A helical tyrosine lies within reach of phenylalanines from both CDR2 and CDR3 of the starting nanobody. It belongs to the target, a bacterial nucleotidyltransferase domain-containing protein, at a site built from helices, strands and loops. Every structure and every effect on binding described here is computed, not measured.

Target: MVAAESEIVVIALIVDNTVQIAELCRRQIVRKLEVFGSATTDRFDSATSDVDMIVDLEPYSDDIADRYLDLAYGLEEILGRSVDLITSRSIRNPYFRLAVDSQRETVYEDVNREAAA

Starting nanobody: EVQLVESGGGLVRAGGSLRLSCAASLRIFDDIDTSVGWFRQDPGKEREFVAAIFGSYGRTSYPDSVKGRFTISKDNARNAVYLQMNNLKPEDTAVYYCAVLEGFTTRPEFYDYWGQGTQVTVSS

Structure prediction before any mutation:
Amino acid sequence: MVAAESEIVVIALIVDNTVQIAELCRRQIVRKLEVFGSATTDRFDSATSDVDMIVDLEPYSDDIADRYLDLAYGLEEILGRSVDLITSRSIRNPYFRLAVDSQRETVYEDVNREAAA
Amino acid sequence: EVQLVESGGGLVRAGGSLRLSCAASLRIFDDIDTSVGWFRQDPGKEREFVAAIFGSYGRTSYPDSVKGRFTISKDNARNAVYLQMNNLKPEDTAVYYCAVLEGFTTRPEFYDYWGQGTQVTVSS
Repeated sequence: MVAAESEIVVIALIVDNTVQIAELCRRQIVRKLEVFGSATTDRFDSATSDVDMIVDLEPYSDDIADRYLDLAYGLEEILGRSVDLITSRSIRNPYFRLAVDSQRETVYEDVNREAAA
Repeated sequence: EVQLVESGGGLVRAGGSLRLSCAASLRIFDDIDTSVGWFRQDPGKEREFVAAIFGSYGRTSYPDSVKGRFTISKDNARNAVYLQMNNLKPEDTAVYYCAVLEGFTTRPEFYDYWGQGTQVTVSS
């Protein structure tokens, strides 16, 4: 048997639900959604781990709190577990920013909407 | 620069109620991009999310452990935020903190401004 080396970049829970996540992100006018923390490592415990996510919801408008909460609730429904959703604006501490930047992976990005306009 | 002052803590018997207040030194609670949260902490443990109010319209979030018992609200005219705590249990005993963030999350480590805290003790 040939020894195989595998790396876990993004957990299967996210990958298996990419279509549903993308549909939700389009409804909530998400510019970018990323996953970070344990969901980008082999430390993710499918029974107990929360999923940590960063979202870019720019530009902000009067409905921003609704978009944030409806997105968070929708992600929890799709993934069947708690989601800690953090807006990009929230990440100001340089030590947290460095740690987060090294462990974040894109789940959804709205690049096609600009091309279609 | 922003100063937050909590008040209203104290000793109460299980099943009782308390109302916490958080006053800010600057008008920050009515911004569309701002979160105000209540967090609590037992000695030697991490801070725990208790309640948040997001944006100017006041959409709220609570963990299951307090949902239906705790209510966060704000009074922009008084530049204050409140936490009404009903049906208190001994496990609600903690120091309660008010905190503010430009951004949205329930994770305490991302909040920028914190008060000094107010003790809530629930006796059985």

Numbering runs sequentially along each chain, not by an antibody scheme. The tyrosine is target Y68, and the binder phenylalanines are F54 and F104. The nanobody's CDR1 lies against target Y60, S61 and R89, while CDR2 faces the helix carrying A65 to D70. CDR3 follows the target strand from D84 to T87 and reaches R92. The starting design is the first parent, and any variant predicted to improve on the parent replaces it.

F104L+F110R is predicted to impair binding severely. In the parent, F104 nestles among target I64, A65, Y68 and T87, and its backbone hydrogen-bonds to T87 and S90. F110, also in CDR3, covers target I86, S90 and I91. The variant cannot be placed reliably on the target. Shrinking one aromatic residue or putting a charge in place of the other could each be costly, and the pair does not separate them. The parent stays.

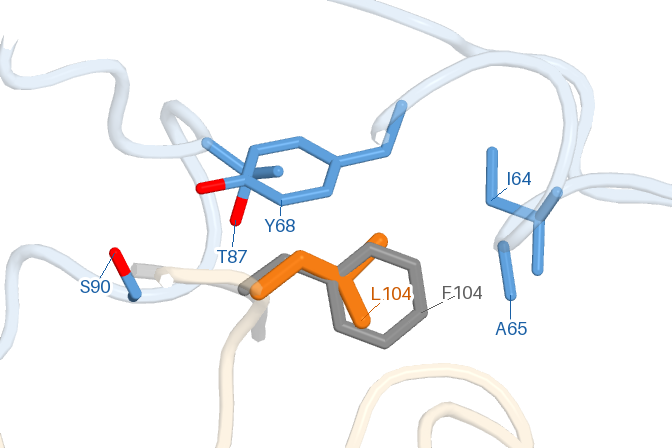
F104L beside target I64, A65, Y68, T87 and S90, with the old side chain gray, the new one orange and target residues blue. Throughout, dashed lines are the polar contacts of just the one model drawn; the text counts only contacts that most of the models share.

Y57G+L101S is predicted to improve binding. Y57 in CDR2 rests on target D62, whereas glycine makes no lasting contact. In CDR3, L101 leans on target S90, which the smaller serine only grazes, and binder T105 now settles against S90. Removing bulk may let the loops seat more comfortably, though neither swap can be credited alone. This variant becomes the parent.

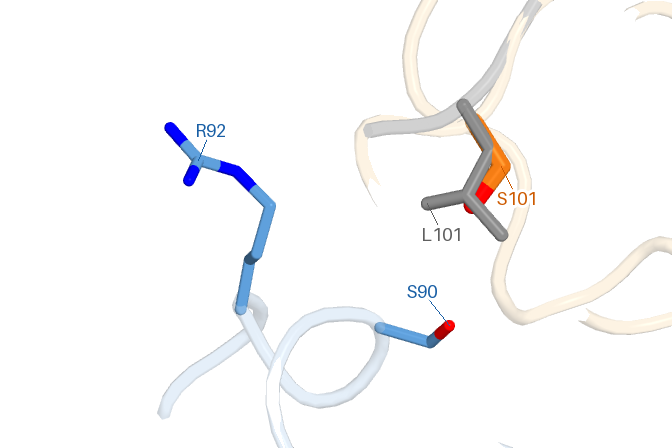
L101S with target S90 and R92.

With F104W+T105F, predicted binding is greatly impaired. These neighbors in CDR3 lie along the target strand, F104 pairing its backbone with target T87 and T105 touching I86 and S90. With both enlarged, no dependable arrangement of the complex emerges. Crowding between the target's helix and strand is a plausible cause, and both swaps are dropped.

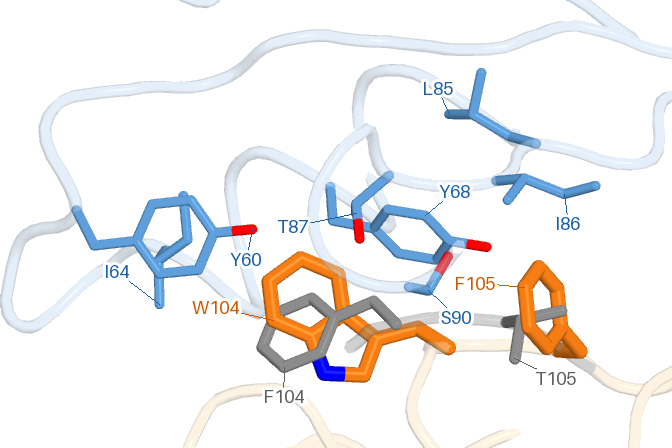
F104W+T105F among target residues including I64, Y68, I86, T87 and S90.

E102Y+R107K, both in CDR3, is predicted to impair binding. Tyrosine still lies against target R92 but cannot form the glutamate's salt bridge. Lysine keeps the arginine's bridge to target D52 and adds one to D84. Elsewhere, binder R59 loses its bridge to target D70, and binder T105 and E109 slip off target S90 and F96, respectively. These losses may outweigh the gain at D84. The parent is kept.

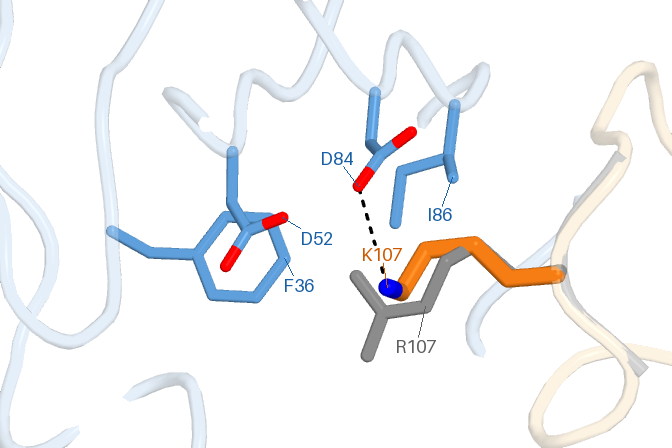
R107K near target F36, D52, D84 and I86.

For T60L+T105E, the prediction is sharply impaired binding. Binder T60 in CDR2 only brushes target L69 in the parent, while T105 sits on target I86 and S90. The variant's placement is too uncertain to read new contacts. A carboxylate next to the nonpolar I86 could be expensive to strip of water, although the leucine may also contribute. Neither swap is retained.

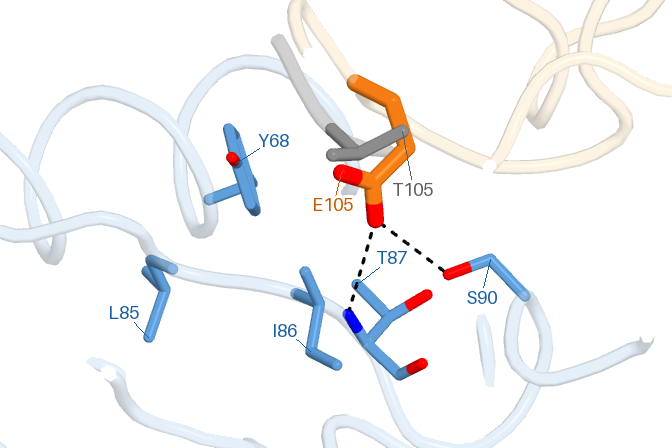
T105E with target Y68, L85, I86, T87 and S90.

T34I+F110L improves predicted binding. Position 34 in CDR1 has no persistent target contact as either residue. At 110, leucine keeps the phenylalanine's contacts with target I86 and F96 but gives up S90 and I91. Binder R107 gains packing against target F36, while F104 loses its backbone hydrogen bond to target S90 and binder E109 eases away from F96. Leucine suits a nonpolar patch, but the contacts do not clearly explain the gain. Both swaps pass into the parent.

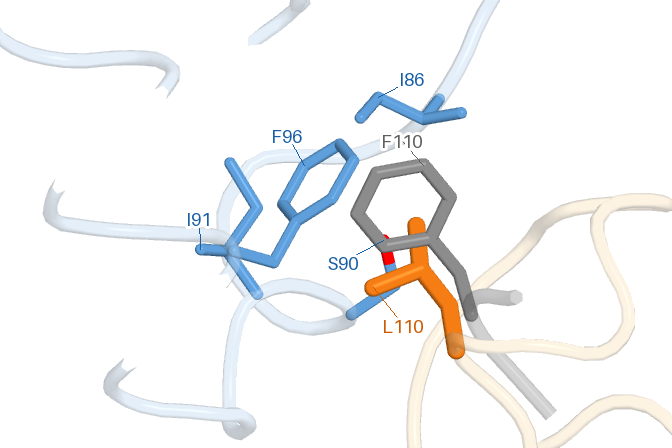
F110L beside target I86, S90, I91 and F96.

S56N+E109Q is predicted to impair binding. Both positions are peripheral. In CDR2, serine and asparagine alike skim target D62. In CDR3, E109 lightly touches target N93 and F96, and glutamine keeps only the touch on N93. Binder L110 even gains contact with target S90, so the contacts offer little explanation. The parent is unchanged.

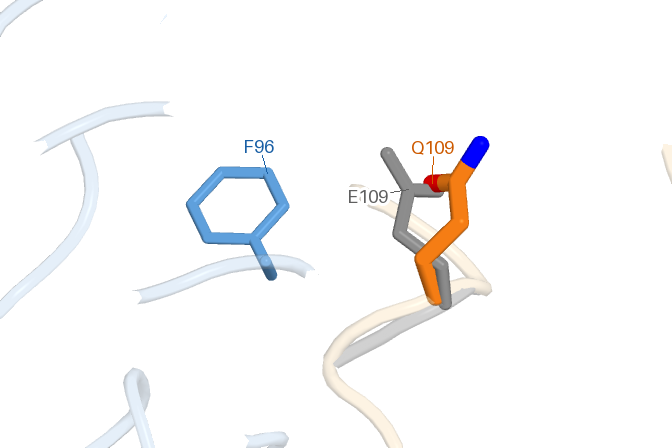
E109Q and target F96.

I32V+R59Y brings a large predicted impairment of binding. I32 in CDR1 fits against target Y60 and S61, but the shorter valine only grazes S61, D62 and I64. R59 in CDR2 stretches over target A65, D66 and L69 and forms salt bridges with D66 and D70. Tyrosine preserves that packing yet offers just a hydrogen bond to D66. Looser CDR1 packing and lost charge pairing on the acidic helix are both likely costs, and the variant is set aside.

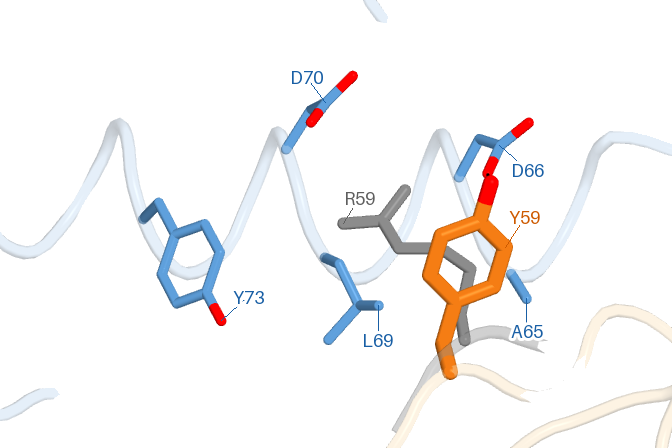
R59Y against target A65, D66, L69, D70 and Y73.

T105V+D112S is predicted to impair binding strongly. Valine, close to threonine in shape, keeps the contacts with target I86 and S90. Further along CDR3, serine loses the salt bridge from D112 to target R92 and finds no replacement. Binder E102 and F104 gain backbone hydrogen bonds to target S90, and R107 gains packing on target I86, apparently without compensating. The lost bridge is the visible suspect, but the missing threonine hydroxyl may matter too. The parent stands.

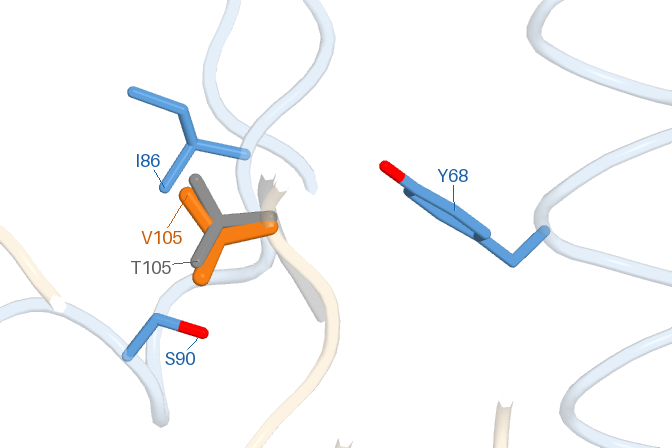
T105V with target Y68, I86 and S90.

With D33F+S101N, binding is predicted to be impaired. Phenylalanine in CDR1 still touches target Y60 and R89 but forfeits the aspartate's salt bridge to R89, and neighboring binder I32 comes off target Y60 and S61. Asparagine at 101 turns a faint touch on target S90 into packing and a hydrogen bond. Binder E102 and F104 also gain backbone hydrogen bonds to target R89 and S90, respectively. The CDR1 losses seem to exceed the CDR3 gains, and neither swap is kept.

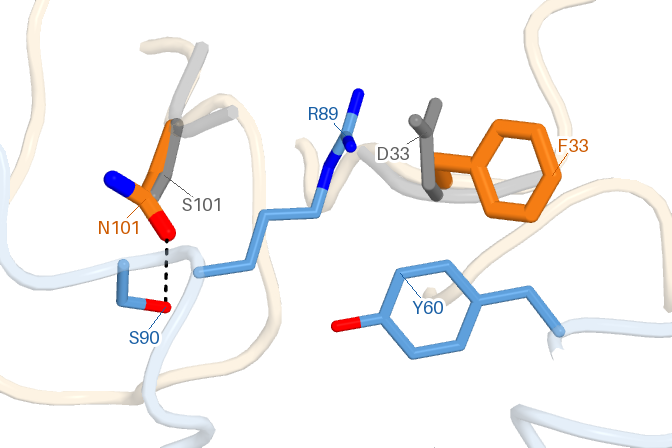
D33F+S101N near target Y60, R89 and S90.

F54H+E102D is predicted to impair binding greatly. In the parent, F54 presses on target Y68 and L69, and E102 pairs with target R92. The variant yields no trustworthy bound structure. Histidine may be too polar for that helical surface, or aspartate too short to reach its partner despite the conserved charge. The parent carries on.

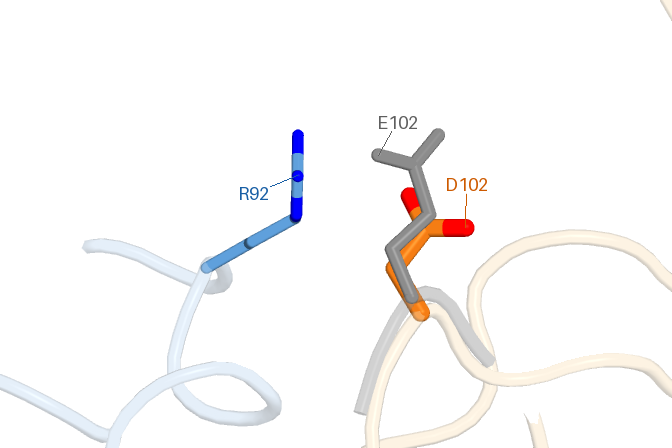
E102D and target R92.

R59H+S101H severely impairs predicted binding. Histidine is shorter than arginine and mostly neutral, so it is unlikely to reproduce the bridges from R59 to target D66 and D70. At 101, it puts a ring where serine scarcely meets target S90. These readings are inferences, since the variant has no reliable placement. Both swaps are discarded.

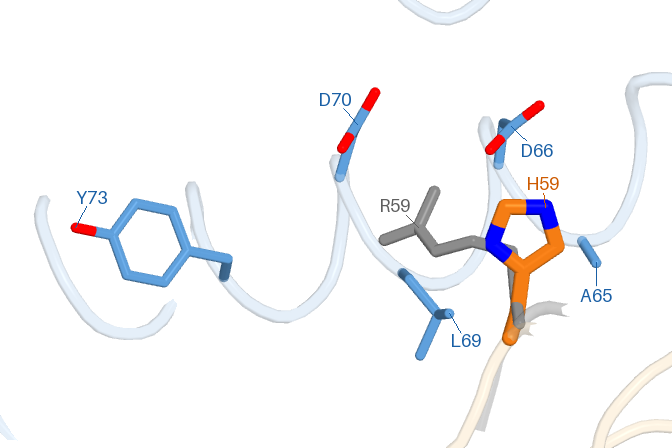
R59H beside target A65, D66, L69, D70 and Y73.

For T60S+T105R, a large impairment of binding is predicted. The parent's T60 makes only glancing contact with target L69 and Y73, whereas T105 lies directly on target I86 and S90. No convincing complex is obtained for the variant. A long, charged arginine in the threonine's place looks more disruptive than the modest swap at 60, though it is not tested alone. The parent remains.

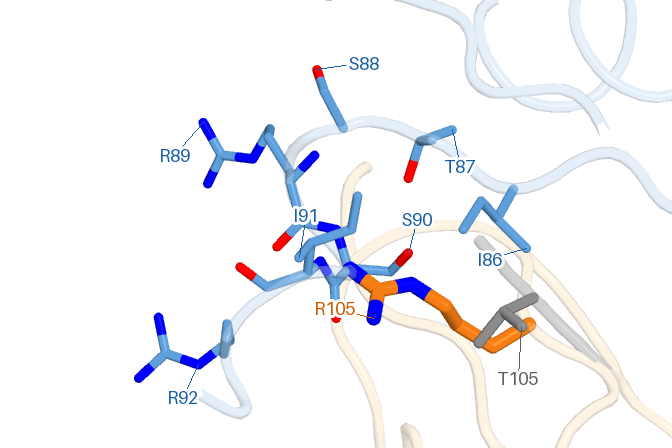
T105R, with the variant overlaid on the parent's pose, alongside target I86 through R92.

T105S+L110R is predicted to impair binding heavily. Serine removes a methyl group from a residue touching target I86 and S90, and arginine brings charge to where leucine covers target I86 and F96. The binding arrangement becomes uncertain, as it does in the earlier variant carrying R110. That fits a preference for a nonpolar residue here, although each case includes another swap. The variant is not carried forward.

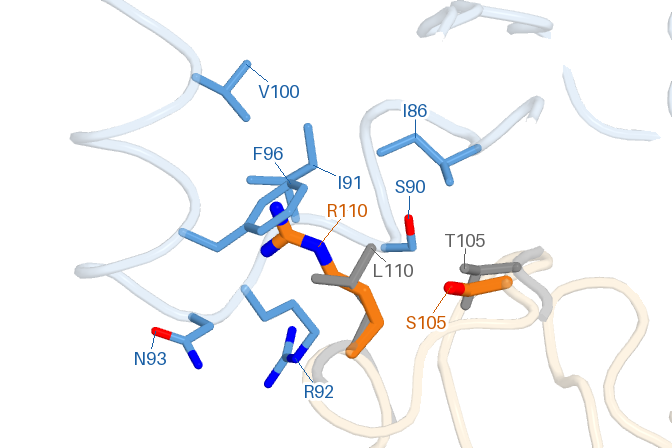
T105S+L110R overlaid on the parent's pose, with target residues including I86, S90, I91 and F96.

I28T+D33Q, both in CDR1, is predicted to improve binding. Position 28 makes no stable target contact before or after. Glutamine at 33 retains the packing on target Y60 and R89 and trades the salt bridge to R89 for a hydrogen bond. Binder E102 moves its own salt bridge from target R92 to R89 and adds a backbone hydrogen bond there. A neutral, polar residue at 33 may free R89 to pair with CDR3 while still holding it. Both swaps are kept.

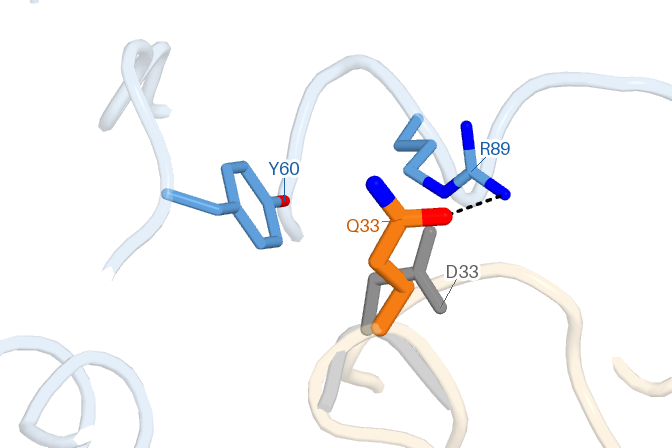
D33Q with target Y60 and R89.

This variant is the best design overall, carrying I28T+D33Q+T34I+Y57G+L101S+F110L. It is predicted to bind far better than the starting nanobody, and its interface is modelled with confidence.

Final nanobody: EVQLVESGGGLVRAGGSLRLSCAASLRTFDDIQISVGWFRQDPGKEREFVAAIFGSGGRTSYPDSVKGRFTISKDNARNAVYLQMNNLKPEDTAVYYCAVSEGFTTRPELYDYWGQGTQVTVSS

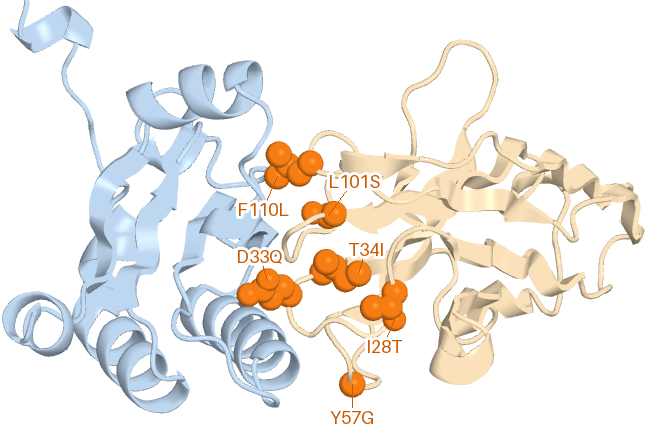
The final complex, with the target pale blue, the binder pale orange and side chains that differ from the start as orange spheres.

For this target, the predictions favor a closely fitted nonpolar center with matched charges around it. Binder F54 and F104 supply aromatic packing around target Y68, and the backbone of F104 pairs with target T87. A compact threonine at 105 and a nonpolar residue such as leucine at 110 cover target I86, while binder I32 fills out the contact with target Y60 and S61. Around these, the favored design places R59 against target D66 and D70, R107 against target D52 and D84, and the acidic E102 and D112 against target R89 and R92. A hydrogen-bonding glutamine suits binder position 33, and small residues are accommodated at 57 and 101.

The predictions disfavor variants that resize F104, put bulk or charge at 105, place arginine at 110, or remove the charge from binder positions 59, 102 or 112. Even conservative swaps at these interface positions appear in variants predicted to bind much worse. Because every swap comes paired with another, each preference for a single position remains an inference.